The binder, an antibody Fv, covers a mixed surface on a DUF4440 domain-containing protein: a short stretch of strand, part of a helix and several loops. Tryptophan, methionine, proline and isoleucine side chains give the patch a largely hydrophobic character.

Target: MTHSLQLRFAITLVVFAISPLSRGADSTMQANDEKPIRALIAAMSEAFAKLDAHAFSIVFHEDADFTNVWGMTAHGRKAIEEFHRPLLEGDGSGPIPSFKHAELKVMDTRIRFLRPDVASVDATWTQTGAVQNGHDMGVRKGLLMLIATKQGDDWGIAVMHNMDLPVTK

Starting design: VH: QVQLKESGPGLVAPSQSLSITCTVSGFSLTDYDVNWIRQPPGKGLEWLGMIDPDGDTIYNSALKSRLSITKDNSKSQVFLKMNSLQTDDTARYYCARDLFEDQPPGVFGYWGQGTLVTVSA VL: DIQMTQTTSSLSASLGDRVTISCRASHDVSIFLNWYQQKPDGTLKLLIYYTSSLHSGVPSRFSGSGSGTDYSLTISNLEQEDVATYFCQQSISYPLTFGGGTKLEIK

Here is the predicted structure of the unmutated complex.
């Protein structure tokens, strides 16, 4: 049970959030457009559904940091890909969990623009169907937080942290 | 403080069975994996297998037919049994606890001192 | 099975030196690579887990790096207490396997 889970932080579909737009200013400024942020989250979910660790890594900026629930930090896009490859490509018969048949649900997604070019995302998630040591890992729950930043015209994830919710047995 | 200590027979004849007890303290066997590792004299380390909090086991496939790992949670003891001993089973036998209960297994965070078992006629 | 190779079986260095111990895996171990120290009396302890994370109480002069199949342990500012044999170990696939060890001596 307790030996899961570099990827309790894995992400499924973002349901949505609503961004109010002001009409009182010059429309070229101050719009907090959630579409690019939601596109990053959707691309991550699609990469997991296709079991594609490289596609998952592309939504991160080249120099992004990813920290899992155990405090391990992958520095850079290549390391982020390597962190996720065994989870997406493995069969769950060994010590590393497999998410090949897992279902993740993301709930309570909240997007906040800290600056026009900086957004934070908070969400909760649940997962079923992960396998480790040949055994179903049961229902898993956690939180994610990420910071998306705009570089030029391109949004990407700069920092992502995942954490377990407390396990009540 | 996390502690593990192996207790074994010392000397065993070929074709007999080995039984070693790992007595643990400072943690519950219901929370952590315990692994068995051996080291023949002058040689490297060989992982033998593990037992998880629920009592499920994984064995090194090269030795699986001869190994049994069990435990008694209430006594804080893990047991290794190996059948059909030969002289090349002479080794120092260690038990080790995984580092964290909630991370992938196989990081041996705390070790016993090891017990030497000699298989000789 | 994943074979772990430490091609240097023995290494001699002076106090204060920087020493690097190499470990190569036969297959990609995706950062699930750990390092252990075995003192001459046979006692073993974890130094580094997941390539580069220091275990509690391990001096900061120890560091680990690597990716894919190639990993290393570095000891900076060598001290007398570092006389030991060092083993790498992969934790991505069963059976869990160790390198053959690198014995470090101080001149």
């Amino acid at each position: 049970m307790t030996h899961s889970l570099q990827l309790r932080f894995a992400i499924t579909l973002v349901v949505f959030a609503i961004s109010p737009l002001s009409r009182g200013a010059d429309s070229t400024m101050q719009a907090n457009d959630e579409k690019p942020i939601r596109a990053l989250i959707a691309a991550m979910s699609e990469a997991f559904a296709k079991l594609d660790a490289h596609a998952f890594s592309i939504v991160f900026h080249e120099d992004a940091d990813f920290t899992n629930v155990w405090g391990m930090t992958a520095h850079g896009r290549k390391a982020i890909e390597e962190f996720h490859r065994p989870l997406l490509e493995g069969d769950g018969s060994g010590p590393i969990p497999s998410f090949k048949h897992a279902e993740l649900k993301v709930m309570d997604t909240r997007i906040r623009f800290l600056r026009p070019d900086v957004a934070s995302v908070d969400a909760t998630w649940t997962q079923t169907g992960a396998v480790q040591n040949g055994h179903d890992m049961g229902v898993r729950k956690g939180l994610l937080m990420l910071i998306a930043t705009k570089q030029g015209d391109d949004w990407g994830i700069a920092v992502m942290h995942n954490m377990d919710l407390p396990v009540t047995k | 403080q996390v502690q593990l200590k192996e207790s074994g027979p010392g000397l065993v004849a070929p074709s007999q069975s080995l039984s070693i007890t790992c007595t643990v303290s400072g943690f519950s066997l219901t929370d952590y994996d315990v692994n068995w590792i051996r080291q023949p004299p002058g040689k490297g380390l060989e992982w033998l297998g593990m037992i998880d909090p629920d009592g499920d086991t994984i064995y090194n496939s090269a030795l699986k037919s001869r190994l049994s790992i069990t435990k008694d949670n209430s006594k804080s003891q893990v047991f290794l049994k190996m059948n059909s001993l030969q002289t090349d089973d002479t080794a120092r036998y260690y038990c080790a606890r995984d580092l964290f209960e909630d991370q992938p297994p196989g990081v041996f965070g705390y070790w016993g001192q090891g017990t030497l078992v000699t298989v000789s006629a | 099975d994943i074979q772990m190779t430490q091609t240097t079986s023995s290494l001699s260095a002076s106090l204060g030196d920087r020493v690097t111990i190499s470990c190569r895996a036969s297959h990609d171990v995706s950062i699930f690579l750990n390092w252990y120290q075995q003192k001459p009396d046979g006692t073993l302890k974890l130094l580094i887990y997941y390539t580069s994370s220091l275990h509690s109480g391990v001096p900061s002069r120890f560091s680990g790096s690597g990716s894919g199949t190639d990993y290393s342990l570095t000891i900076s500012n060598l001290e007398q207490e570092d006389v030991a044999t060092y083993f790498c170990q992969q934790s991505i696939s069963y059976p869990l396997t160790f390198g053959g060890g690198t014995k470090l001596e101080i001149k």

Every structure and outcome here comes from computation, and no affinity has been measured. Numbering runs sequentially along each chain rather than following an antibody scheme. Binder residues are marked heavy or light, and unmarked residues belong to the target.

## Round 1: Heavy P105H

Heavy P105, in CDR-H3, rests against P95. Swapping it for histidine is predicted to weaken binding, so the starting design remains the current lead.

The histidine packs against W70 and hydrogen-bonds to it, but the binder shifts. Despite other new contacts, heavy Q103 and P104 both leave W70, which suggests that the proline helps position its neighbours.

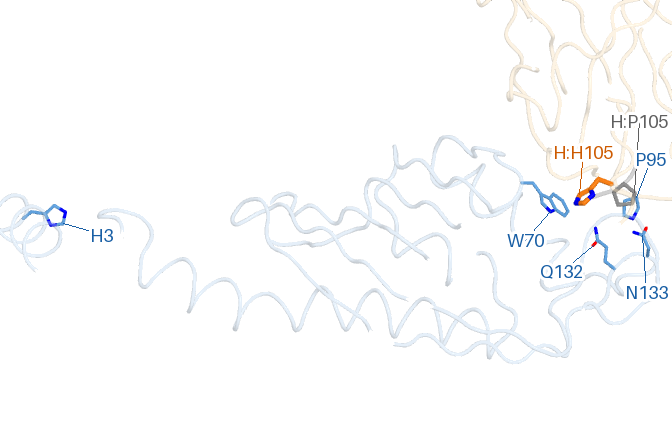
Heavy P105H near W70 and P95, with the old side chain gray, the new one orange and target residues blue. In every panel, a dashed line is a polar contact in that particular model; only those that persist from model to model count as bonds in the text.

## Round 2: Light Y94R

Light Y94, in CDR-L3, lies against G94, P95 and N133 and hydrogen-bonds to N133. With arginine there, predicted binding weakens sharply.

The variant has no reliable placement on the target. A flexible, charged chain is probably a poor substitute for a flat ring against these loops.

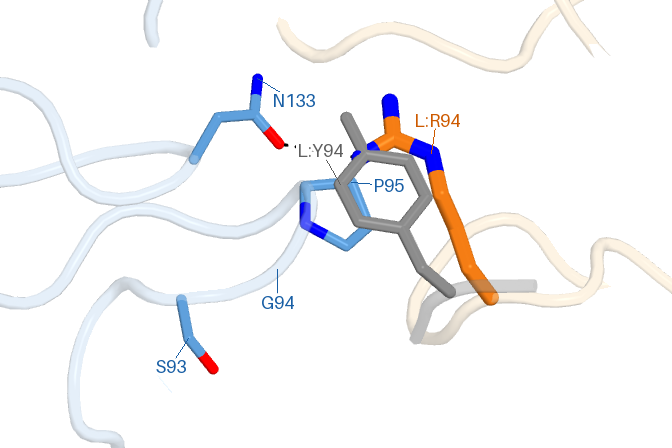
Light Y94R beside G94, P95 and N133.

## Round 3: Heavy D33L + light Y94D

Aspartate now replaces the same tyrosine, while leucine replaces heavy D33, a CDR-H1 residue without consistent target contact. The pair is predicted to weaken binding greatly.

No trustworthy complex emerges. Losing the ring is a plausible cause, though the leucine may contribute.

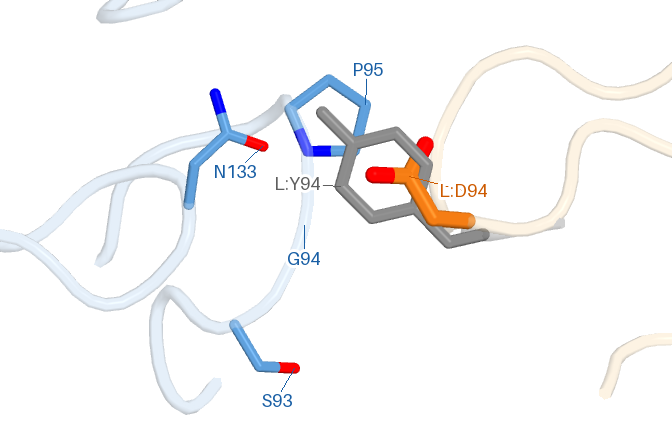
Light Y94D with G94, P95 and N133.

## Round 4: Light S53R

Light S53, in CDR-L2, makes no lasting contact with the target. Arginine here is predicted to strengthen binding, and this variant becomes the current lead.

The binder shifts, and the arginine hydrogen-bonds to the backbone of G71. Its length likely lets it reach a strand that serine cannot.

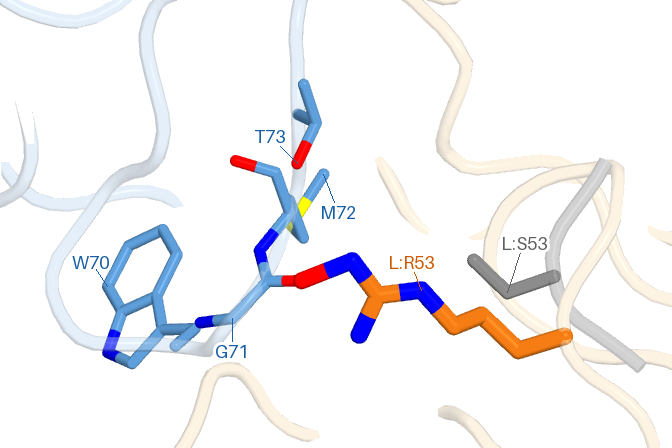
Light S53R near W70, G71, M72 and T73.

## Round 5: Heavy Q103Y + light Y94H

Heavy Q103 leans on W70 from CDR-H3, and light Y94 spans G94, P95 and N133. Changing them to tyrosine and histidine leaves predicted binding much weaker.

The binding arrangement is too uncertain to interpret. A smaller, more polar ring may not replace light Y94, but extra bulk beside W70 could also be responsible.

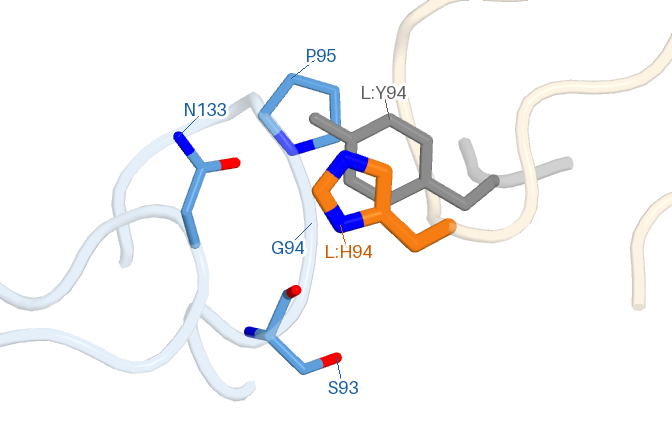
Light Y94H next to G94, P95 and N133.

## Round 6: Heavy D56Y

In the current lead, heavy D56 of CDR-H2 hydrogen-bonds to H135. Tyrosine leaves predicted binding about the same and is not kept.

It still bonds to H135, packs against it and adds a hydrogen bond to the backbone of N133. These extra contacts bring no evident benefit.

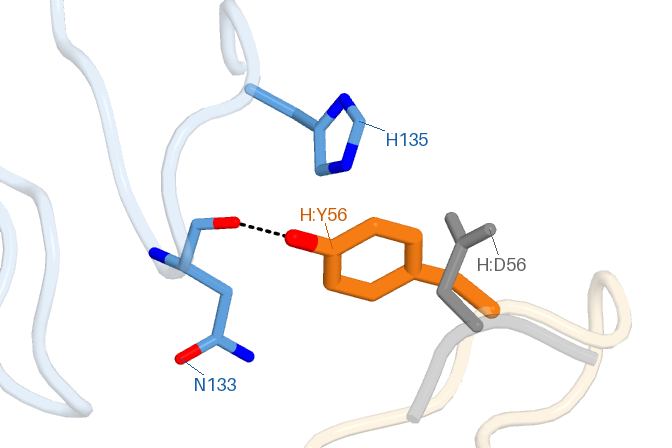
Heavy D56Y with N133 and H135.

## Round 7: Heavy D102V

Heavy D102, in CDR-H3, only grazes W70. Predicted binding is essentially unchanged with valine, and the current lead stands.

Valine also just brushes W70, suggesting a peripheral position. Elsewhere, heavy D56 loses its bond to H135 and light F32 its packing against M72, with little net effect.

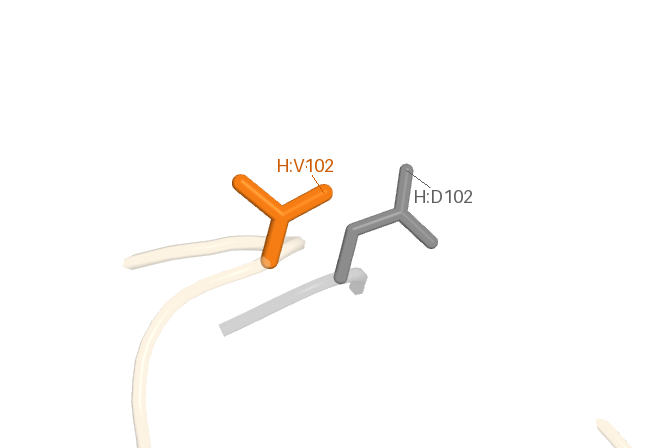
Heavy D102V, with no target residue near enough to draw.

## Round 8: Heavy D56T + light I92Y

Heavy D56 bonds to H135, while light I92, in CDR-L3, touches I96. Threonine and tyrosine together make little difference to predicted binding, and neither is carried forward.

The threonine packs against H135 without the hydrogen bond, and the tyrosine reaches both P86 and I96. A loss may offset a gain, or both changes may be neutral.

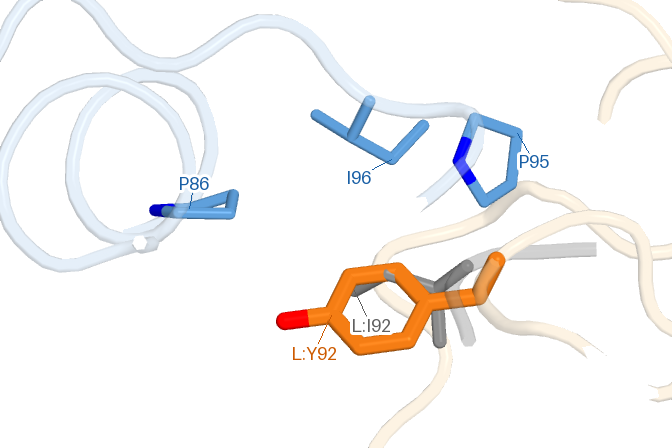
Light I92Y near P86, P95 and I96.

## Round 9: Light S91P + Y94S

Light S91 skims P95 and I96, close to where light Y94 meets G94, P95 and N133. Putting in proline and serine is predicted to weaken binding severely.

No dependable pose results. Serine cannot cover the tyrosine's surface, and proline might also distort CDR-L3.

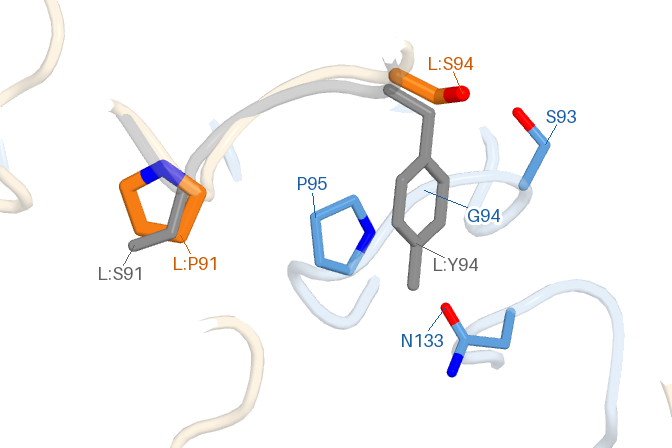
Light S91P + Y94S laid onto the earlier design's pose, beside G94, P95 and N133.

## Round 10: Heavy Q103I + P104V

Both heavy Q103 and heavy P104 sit against W70, and the proline also meets I96. Isoleucine and valine produce a large drop in predicted binding.

Both still touch W70, but the binder moves and the valine misses I96. Heavy D56 loses H135, and light I31 loses M72. Loop shape may matter more here than added hydrophobicity.

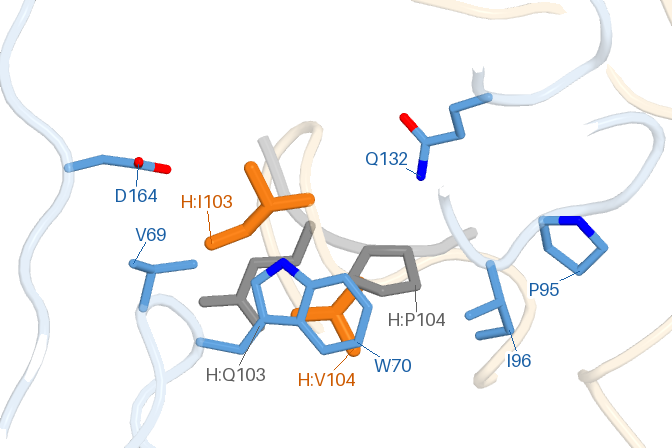
Heavy Q103I + P104V around W70, P95 and I96.

## Round 11: Heavy P104E + light I92V

Glutamate replaces heavy P104, which contacts W70 and I96, and valine shortens light I92, another partner of I96. Binding is predicted to weaken substantially.

The new contacts cannot be read with confidence. A charge in this nonpolar spot is probably costly, although trimming the isoleucine could hurt too.

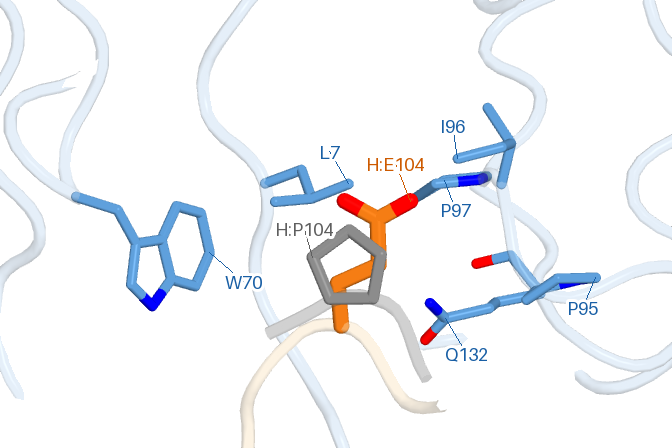
Heavy P104E near W70, I96 and P97.

## Round 12: Heavy P105T + light S93W

Heavy P105 presses on P95, which light S93 scarcely reaches. With threonine and tryptophan in their places, modelled binding is far weaker.

The Fv finds no convincing position. A looser CDR-H3, crowding by the tryptophan, or both could explain it.

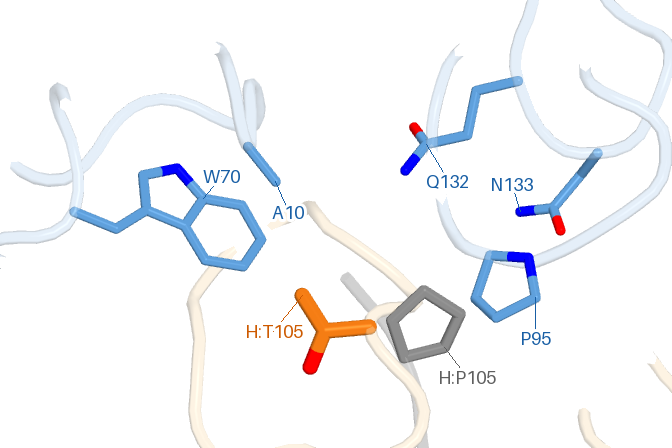
Heavy P105T with W70, P95, Q132 and N133.

## Round 13: Light S91N + I92F

Light S91 brushes P95 and I96, and light I92 packs against I96. Asparagine and phenylalanine are predicted to strengthen binding, and both join light S53R in the current lead.

The asparagine's contacts stay marginal, while the phenylalanine bridges P86 and I96. That wider hydrophobic contact may help, but tyrosine reaches the same pair in round 8 without a net gain, and neither change here is tested alone.

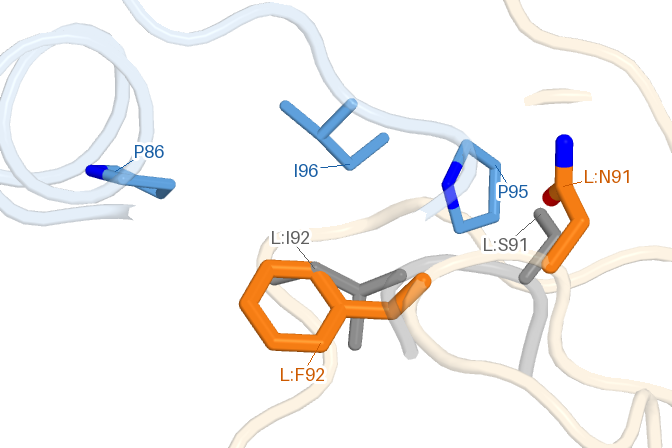
Light S91N + I92F beside P86, P95 and I96.

## Round 14: Heavy D52E

Heavy D52, in CDR-H2, has no stable partner on the target. Lengthening it to glutamate leaves predicted binding level, so aspartate stays.

The glutamate hydrogen-bonds to N133, perhaps gaining only what it pays to shed water.

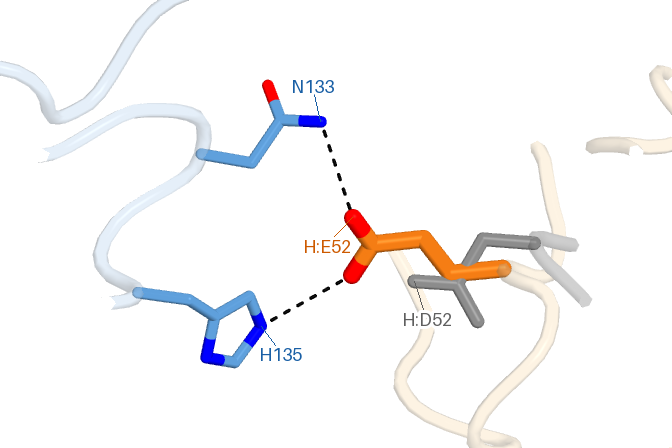
Heavy D52E near N133 and H135.

## Round 15: Light F92Y + S93N

Light F92 spans P86 and I96, while light S93 lightly touches P95. Moving to tyrosine and asparagine is predicted to weaken binding, and the pair is dropped.

The tyrosine keeps P86 but loses I96, and the asparagine only skims G94 and P95. Since tyrosine does reach I96 in round 8, its fit may depend on the neighbouring residues.

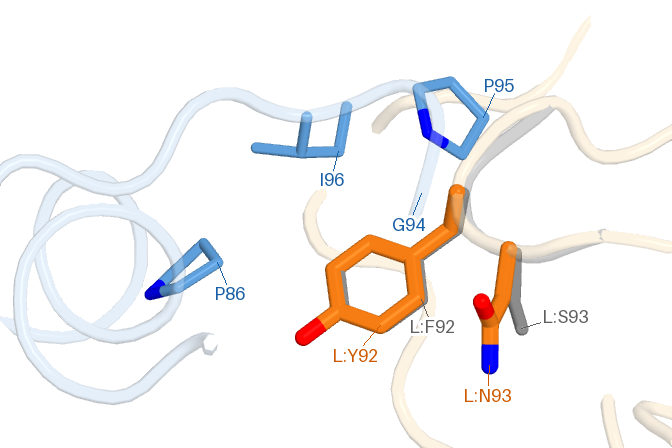
Light F92Y + S93N with P86, G94, P95 and I96.

## What the target asks of a binder

The best design carries light S53R + S91N + I92F. It is predicted to bind far more strongly than the start, with moderate confidence in the modelled interface.

Final design: VH: QVQLKESGPGLVAPSQSLSITCTVSGFSLTDYDVNWIRQPPGKGLEWLGMIDPDGDTIYNSALKSRLSITKDNSKSQVFLKMNSLQTDDTARYYCARDLFEDQPPGVFGYWGQGTLVTVSA VL: DIQMTQTTSSLSASLGDRVTISCRASHDVSIFLNWYQQKPDGTLKLLIYYTSRLHSGVPSRFSGSGSGTDYSLTISNLEQEDVATYFCQQNFSYPLTFGGGTKLEIK

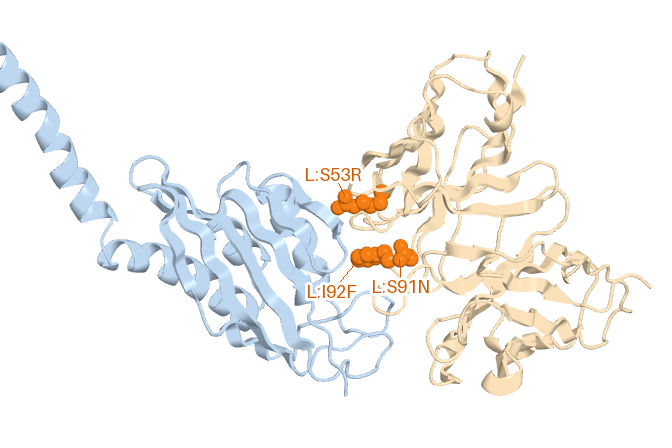
The final complex, with the target pale blue, the binder pale orange and side chains that differ from the start as orange spheres.

The predictions favor close packing around W70, M72, P95 and I96. Heavy Q103, P104 and P105 supply part of it, with nonpolar and aromatic support from light I31, F32 and Y50, which are never varied. They also favor tyrosine at light 94, arginine at light 53 to reach the G71 backbone, and phenylalanine at light 92 paired with asparagine at light 91. Light D28 sits near the like-charged E82, a possible liability that remains untested.

Extra hydrogen bonds from CDR-H2 to N133 bring no predicted gain. The changes to avoid are replacements of light Y94 or of the prolines at heavy 104 and 105: every variant lacking one of them, alone or with another change, is predicted to bind more weakly.